# Mutating a nanobody against an LpdD-like chaperone-like protein

The surface this nanobody covers is mostly helical, with a short stretch of strand at one side. Isoleucine, leucine and valine side chains give it a hydrophobic patch, accompanied by polar and charged groups that can form hydrogen bonds. It belongs to the target, an LpdD-like chaperone-like domain-containing protein from Oscillospiraceae.

Target sequence: MKHFTHEQMFRGKPITAEITVTDCGVQVGLYGGDKPHIGAVGIAAPDGNITVTQFEGHKEGILCQHWCEELFKAVNCPVVVSAGIHYDNASKEEILQVVEISNVLLGIGIRKLQSI

Starting binder sequence: EVQLVESGGRLVRTGGSLRLSCAASGRTFSIFLYGWFRQAPGKEREVVAAIIVIVDDTWHADFVKGRFTISRDNAKNTVYLQMNSLKPEDTAVYYCAAGHGTNPYTQYSYWGQGTQVTVSS

Here is the predicted structure of the unmutated complex.
Amino acid sequence: MKHFTHEQMFRGKPITAEITVTDCGVQVGLYGGDKPHIGAVGIAAPDGNITVTQFEGHKEGILCQHWCEELFKAVNCPVVVSAGIHYDNASKEEILQVVEISNVLLGIGIRKLQSI
Amino acid sequence: EVQLVESGGRLVRTGGSLRLSCAASGRTFSIFLYGWFRQAPGKEREVVAAIIVIVDDTWHADFVKGRFTISRDNAKNTVYLQMNSLKPEDTAVYYCAAGHGTNPYTQYSYWGQGTQVTVSS
């Protein structure tokens, strides 16, 4: 079983991806900002079907869906992604930066998975 | 996987109006960005308008501002381009695009086949 952690700073707080790899399965925690939490969870089943649970008042579901899609393509195994990123008083532009950082962290995660 | 199918392109006279549609299907919940592009003969493909879904914001290129309007119907998974005051210079193949990025110029992963718009004198 292997563990990877990587992050990128934004507004003085990290956005962190914690990835656990089993024989056939990937578990991700994507957390960051002023109040890291769980806003949504995505699951890619063994057949590749993806479901997302998003809690009321949260928007991380779109990130969970995207991570599940890309990770399942990379490993062809079940995937679980839990995400919660919050920055106080974030502007629209800052939200776009958070999304871009999520995409960068996903790319790094995929490259690490493909190297093992 | 996302499939995009454009429709509505046709011949119109200068000063006319036209609405293009882009039907999106597949795993559309993860799309952050929709855009309309055009490519005229002998020119490079250029972005016309975009919707940045996650912040519910629209962007239009200066050369179409005030004439073209991008919009989206979430219930139908359809993106529109309303084109008014059409000019011969608007003659092009128009493409719908979608992606997981936030940059309306560059971050698209899925493309439709295109629909021809021809504006006559």

Every structure and binding effect described here is computed, not measured. Residues are numbered sequentially along each chain, without an antibody numbering scheme.

All three of the binder's recognition loops meet the target. CDR1 lies along target residues I62 to E69, CDR2 covers target K92 to V99, and CDR3 reaches both regions. Each design adds a mutation to the baseline, meaning the best sequence so far, and is compared with it.

## Design 1: F29L

Here is the call for F29L: predicted binding is up. In CDR1, F29 rests against target G61, I62 and Q65, whereas the smaller leucine keeps only Q65. Elsewhere, binder F32 gains target H66 and binder I54 gains target I62, while binder R27 loses target I50. Less bulk at position 29 may let the other side chains settle more favorably. F29L joins the baseline.

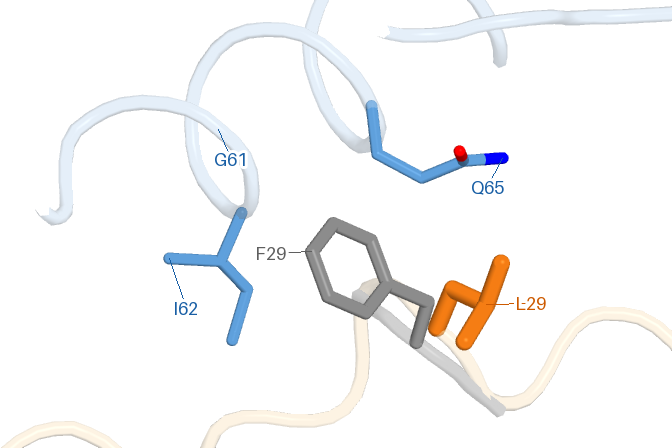
F29L beside target G61, I62 and Q65, with the old side chain in gray, the new one in orange and target residues in blue. In every panel, a dashed line is a polar contact in that particular model; the text counts only contacts that most of the models share.

## Design 2: S30T

With S30T installed, the nanobody is predicted to be a far inferior binder. S30 in CDR1 sits against target Q65 and H66 and hydrogen-bonds to E69. Threonine keeps the hydroxyl and adds a methyl group, which the site may have no room for, although the variant yields no reliable structure to check. The baseline keeps serine.

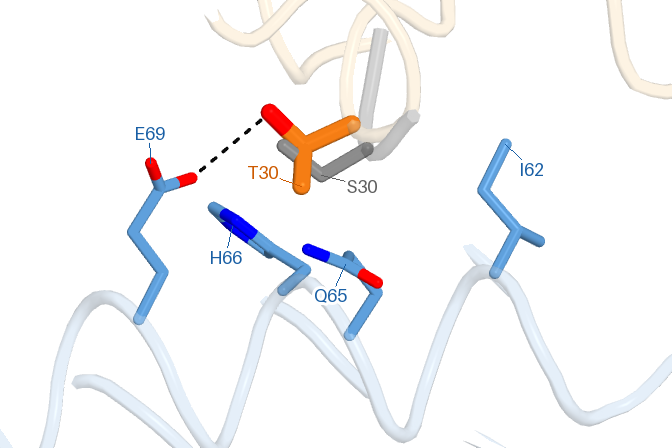
S30T with target I62, Q65, H66 and E69.

## Design 3: G101L

With G101L, the modelled binder appears to hold the target much less tightly. G101 in CDR3 only grazes target N103. Leucine adds just a marginal contact with target E100, and binder Q107 loses its hydrogen bond to that glutamate. The loop may depend on glycine's small size or backbone freedom, and G101 stays.

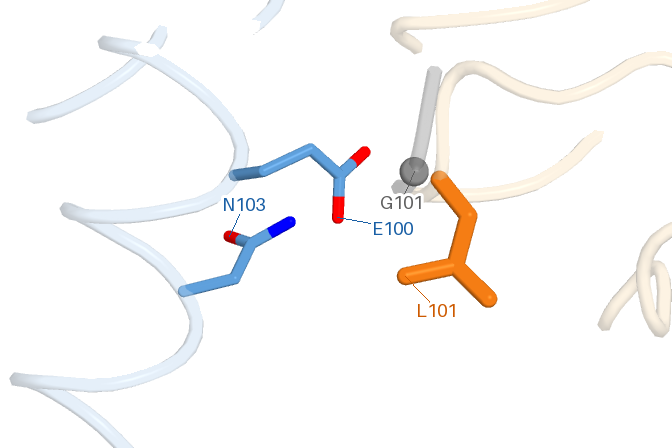
G101L near target E100 and N103.

## Design 4: I54L

If the binder acquires I54L, the complex is expected to be less stable. I54 in CDR2 contacts target I62 and V99. Leucine trades these for K59 and I95, and binder F32 loses target H66. Since the side chains are isomers, the position of the branch probably matters more than hydrophobicity. Isoleucine remains.

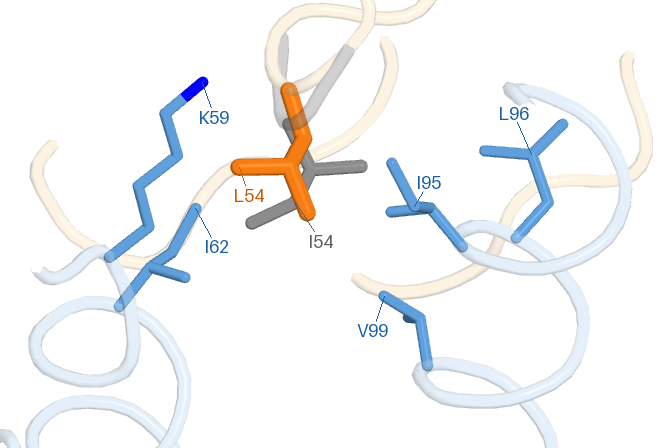
I54L among target K59, I62, I95, L96 and V99.

## Design 5: F32M

For F32M, the prediction is that binding goes up. F32 in CDR1 lies against target I62, L63, H66 and V99, of which methionine keeps I62 and V99. Binder I54 also shifts from target I62 to K59 and I95. A flexible chain may fit this hydrophobic patch better than a rigid ring, even while touching less of it. The baseline becomes F29L/F32M.

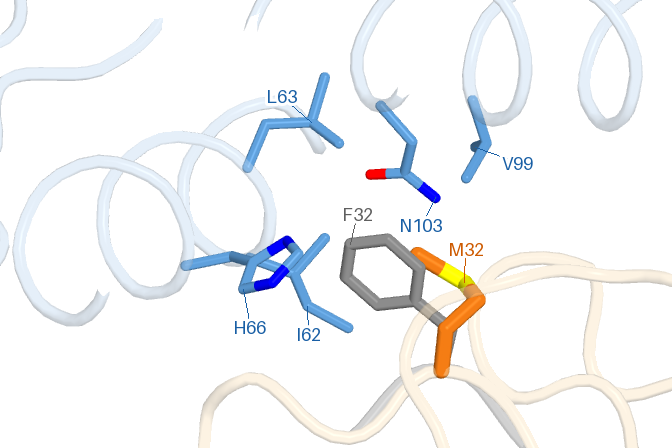
F32M with target I62, L63, H66, V99 and N103.

## Design 6: S30Y

S30Y makes for a much poorer binder in the computation. A large aromatic ring replaces the serine that fits against target Q65 and H66 and bonds to E69. No dependable binding arrangement emerges, so crowding is only an inference, though tyrosine could hardly put its hydroxyl where serine does. The mutation is dropped.

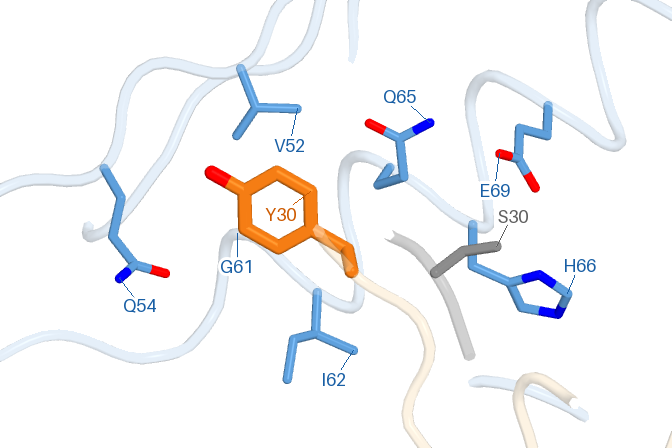
S30Y and nearby target residues, including I62, Q65, H66 and E69.

## Design 7: H100R

With H100R, the binder is predicted to grip the target far less tightly. Binder H100 in CDR3 leans on target H66, and its backbone hydrogen-bonds to target N103. Arginine preserves these contacts and adds a salt bridge to target E69. However, binder Q107 loses its bond to target E100, and binder I54 loses target K59. The new charge pair apparently cannot offset the disturbance, and histidine stays.

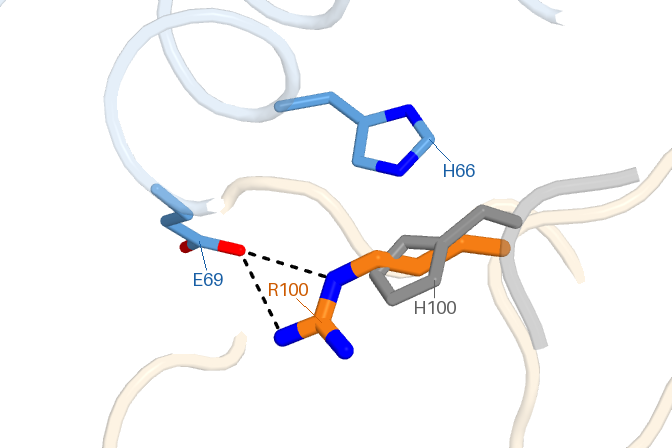
H100R beside target H66 and E69.

## Design 8: L29F

Assuming the binder reverts through L29F, the computed complex is less stable. Leucine contacts target Q65, while the restored ring also reaches target V52 and G61. The added contacts do not explain the decline, but the result agrees with the first design, now with M32 present. L29 is retained.

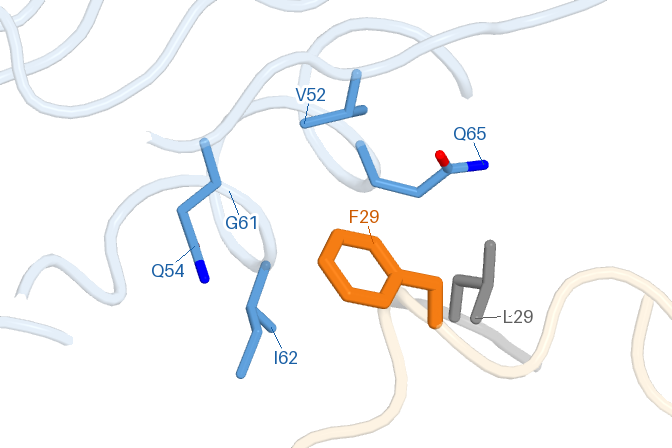
L29F with target V52, Q54, G61, I62 and Q65.

## Design 9: V55K

The call for V55K is that predicted binding falls sharply. V55 in CDR2 nestles against target K92, I95 and L96. The lysine variant cannot be placed with confidence. A plausible reason is that it brings a positive charge onto hydrophobic side chains and close to the target's own lysine. Valine stays.

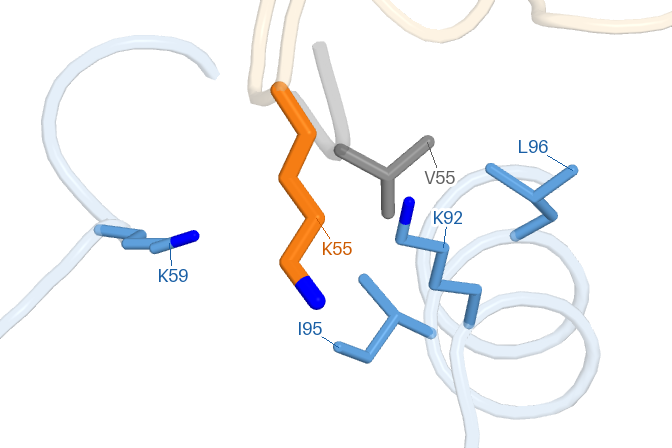
V55K laid onto the baseline's pose, near target K59, K92, I95 and L96.

## Design 10: S30R

With S30R in place, the nanobody is expected to prove a far weaker binder. Arginine could in principle pair with target E69, serine's hydrogen-bond partner, but the prediction finds no trustworthy pose. Taken with threonine and tyrosine, this suggests that space beside target Q65 and H66 is tight. The baseline is unchanged.

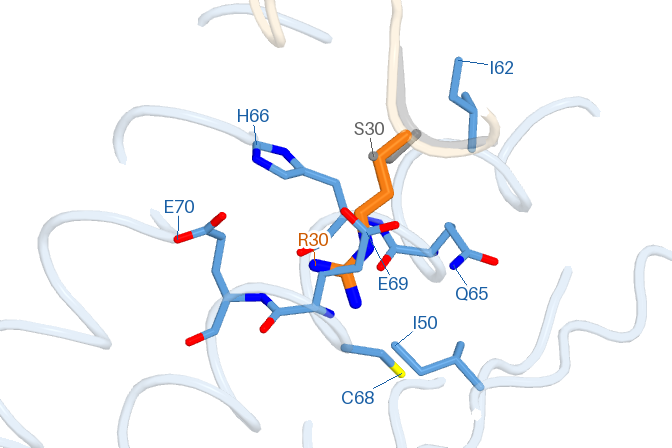
S30R laid onto the baseline's pose, with target residues including Q65, H66, E69 and E70.

## Design 11: T102E

With T102E, the binder appears in the model to attach much more loosely. In the baseline, T102 in CDR3 touches target L96 and V99 and hydrogen-bonds to target E100 through both backbone and side chain. The variant's placement is uncertain, but glutamate would likely repel E100 and put charge against nonpolar surface. Threonine is kept.

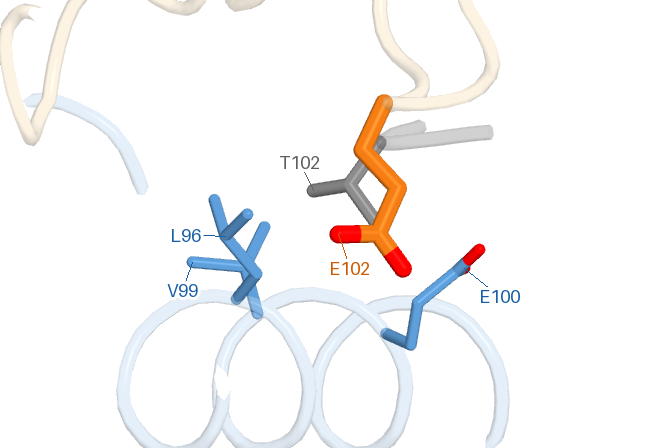
T102E with target L96, V99 and E100.

## Design 12: I54F

Should the binder take on I54F, the predicted complex becomes less stable. I54 now contacts target K59, I95 and V99. Phenylalanine keeps them all and adds I62, so the contacts alone do not account for the loss. Together with I54L, it hints that isoleucine's compact, beta-branched shape suits the site. I54 remains.

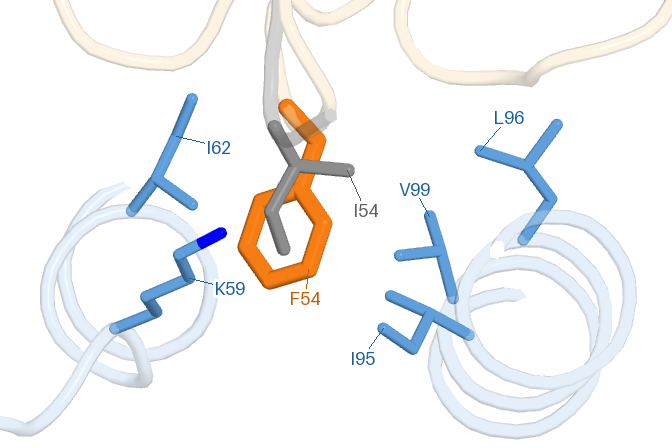
I54F among target K59, I62, I95, L96 and V99.

## Design 13: I52F

Here is the prediction for I52F: binding is up. This CDR2 position meets target L96 both before and after the mutation. Meanwhile, binder I54 gains target I62, and binder T102 loses its backbone hydrogen bond to target E100. The broader ring may cover L96 more fully, though the contacts leave the cause open. The baseline becomes F29L/F32M/I52F.

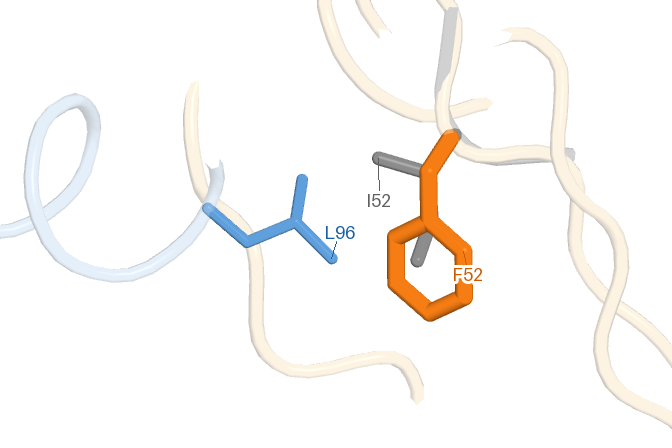
I52F beside target L96.

## Design 14: V55I

With V55I installed, the nanobody is computed to be a roughly equivalent binder. Isoleucine touches target K92, I95 and L96 just as valine does, and binder D57 gains a salt bridge to K92 without evident benefit. The site seems to tolerate a little more hydrocarbon, in contrast to lysine's charge. The baseline keeps valine.

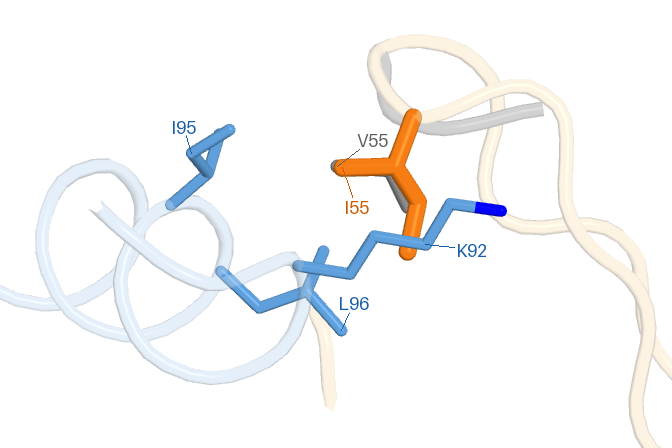
V55I with target K92, I95 and L96.

## Design 15: I31Y

With I31Y, the binder's predicted hold on the target is much looser. I31 in CDR1 merely brushes target I62, and tyrosine makes only glancing contact with I62, Q65 and E69. Its neighbors change more. Binder R27 loses its hydrogen bond to the backbone of target G48 and its contact with E69, and binder S30 loses target H66. The ring probably displaces the loop, and it is not adopted.

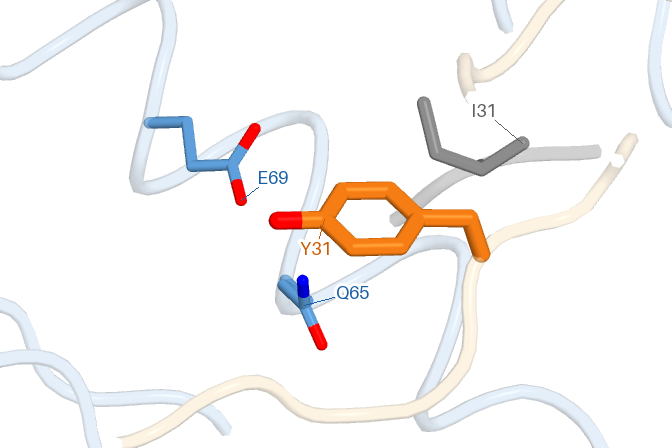
I31Y near target Q65 and E69.

## Design 16: I31M

Assuming the binder acquires I31M, the complex is expected to be about as stable as before. Like isoleucine, methionine scarcely reaches target I62, although binder M32 picks up target L63. A flexible, nonaromatic chain seems to spare the neighboring contacts that tyrosine disrupts. With no clear gain, I31 stays.

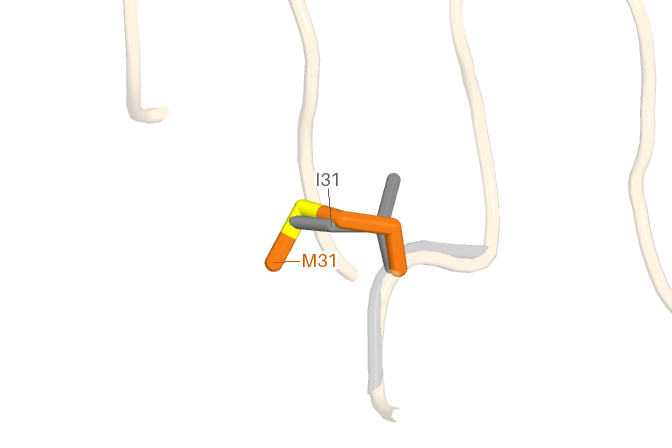
I31M, with no target residue close enough to be drawn.

## Design 17: H100W

The call for H100W is that modelled binding is down. Tryptophan keeps histidine's contact with target H66 and the backbone hydrogen bond to target N103, while binder I54 loses target I95. As with arginine, a larger side chain here may shift how the other loops sit. The baseline keeps histidine.

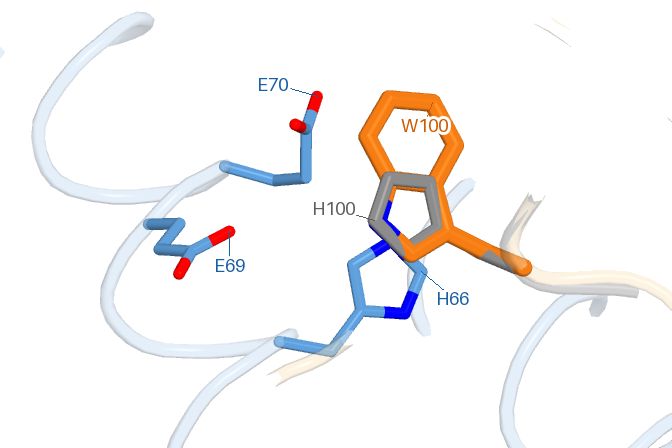
H100W with target H66, E69 and E70.

## Design 18: F52N

Carrying F52N, the nanobody is predicted to be an inferior binder. F52 rests on target L96, which the smaller, polar asparagine hardly reaches. Binder I54 also loses target K59 and I95, although binder M32 gains target H66 and binder T102 presses against target E100. Lost hydrophobic cover over L96 is a likely cause, consistent with the gain from I52F. Phenylalanine stays.

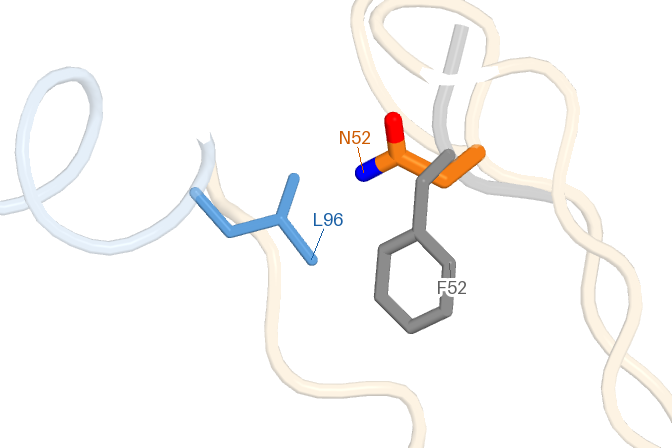
F52N beside target L96.

## The best design: F29L/F32M/I52F

The top-ranked variant carries F29L/F32M/I52F. It is predicted to bind far better than the starting sequence, and its interface is modelled with confidence.

Final binder sequence: EVQLVESGGRLVRTGGSLRLSCAASGRTLSIMLYGWFRQAPGKEREVVAAIFVIVDDTWHADFVKGRFTISRDNAKNTVYLQMNSLKPEDTAVYYCAAGHGTNPYTQYSYWGQGTQVTVSS

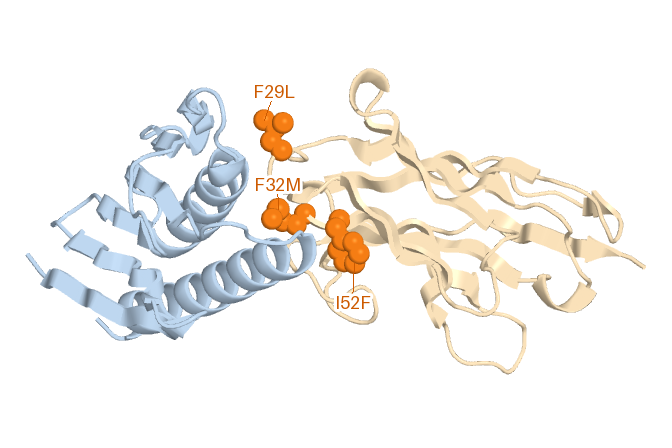
The whole final complex, with the target in pale blue, the binder in pale orange and the F29L/F32M/I52F side chains as orange spheres.

## What this target wants from a binder

The predictions favor well-fitted nonpolar side chains over target I62, I95, L96 and V99. In the binder's CDR2, that means an aromatic ring at 52, isoleucine in preference to leucine or phenylalanine at 54, and valine or isoleucine at 55. In CDR1, they favor the slimmer L29 and M32 over phenylalanine, with isoleucine or methionine at the peripheral position 31.

Around this patch, they favor keeping the polar contacts. Binder S30 offers a small hydroxyl-bearing side chain to target E69, binder H100 meets target H66 and N103, and binder T102 sits by target L96 and V99, with glycine preceding it in the loop. Binder R27 and Q107 hydrogen-bond to target G48 and E100 respectively, though neither is tested by mutation.

The predictions argue against enlarging binder S30, H100 or G101, and against tyrosine at 31, lysine at 55 or glutamate at 102. An added contact or salt bridge does not by itself raise predicted affinity on this surface, so each mutation is best judged by its fit and by what happens to the rest of the interface.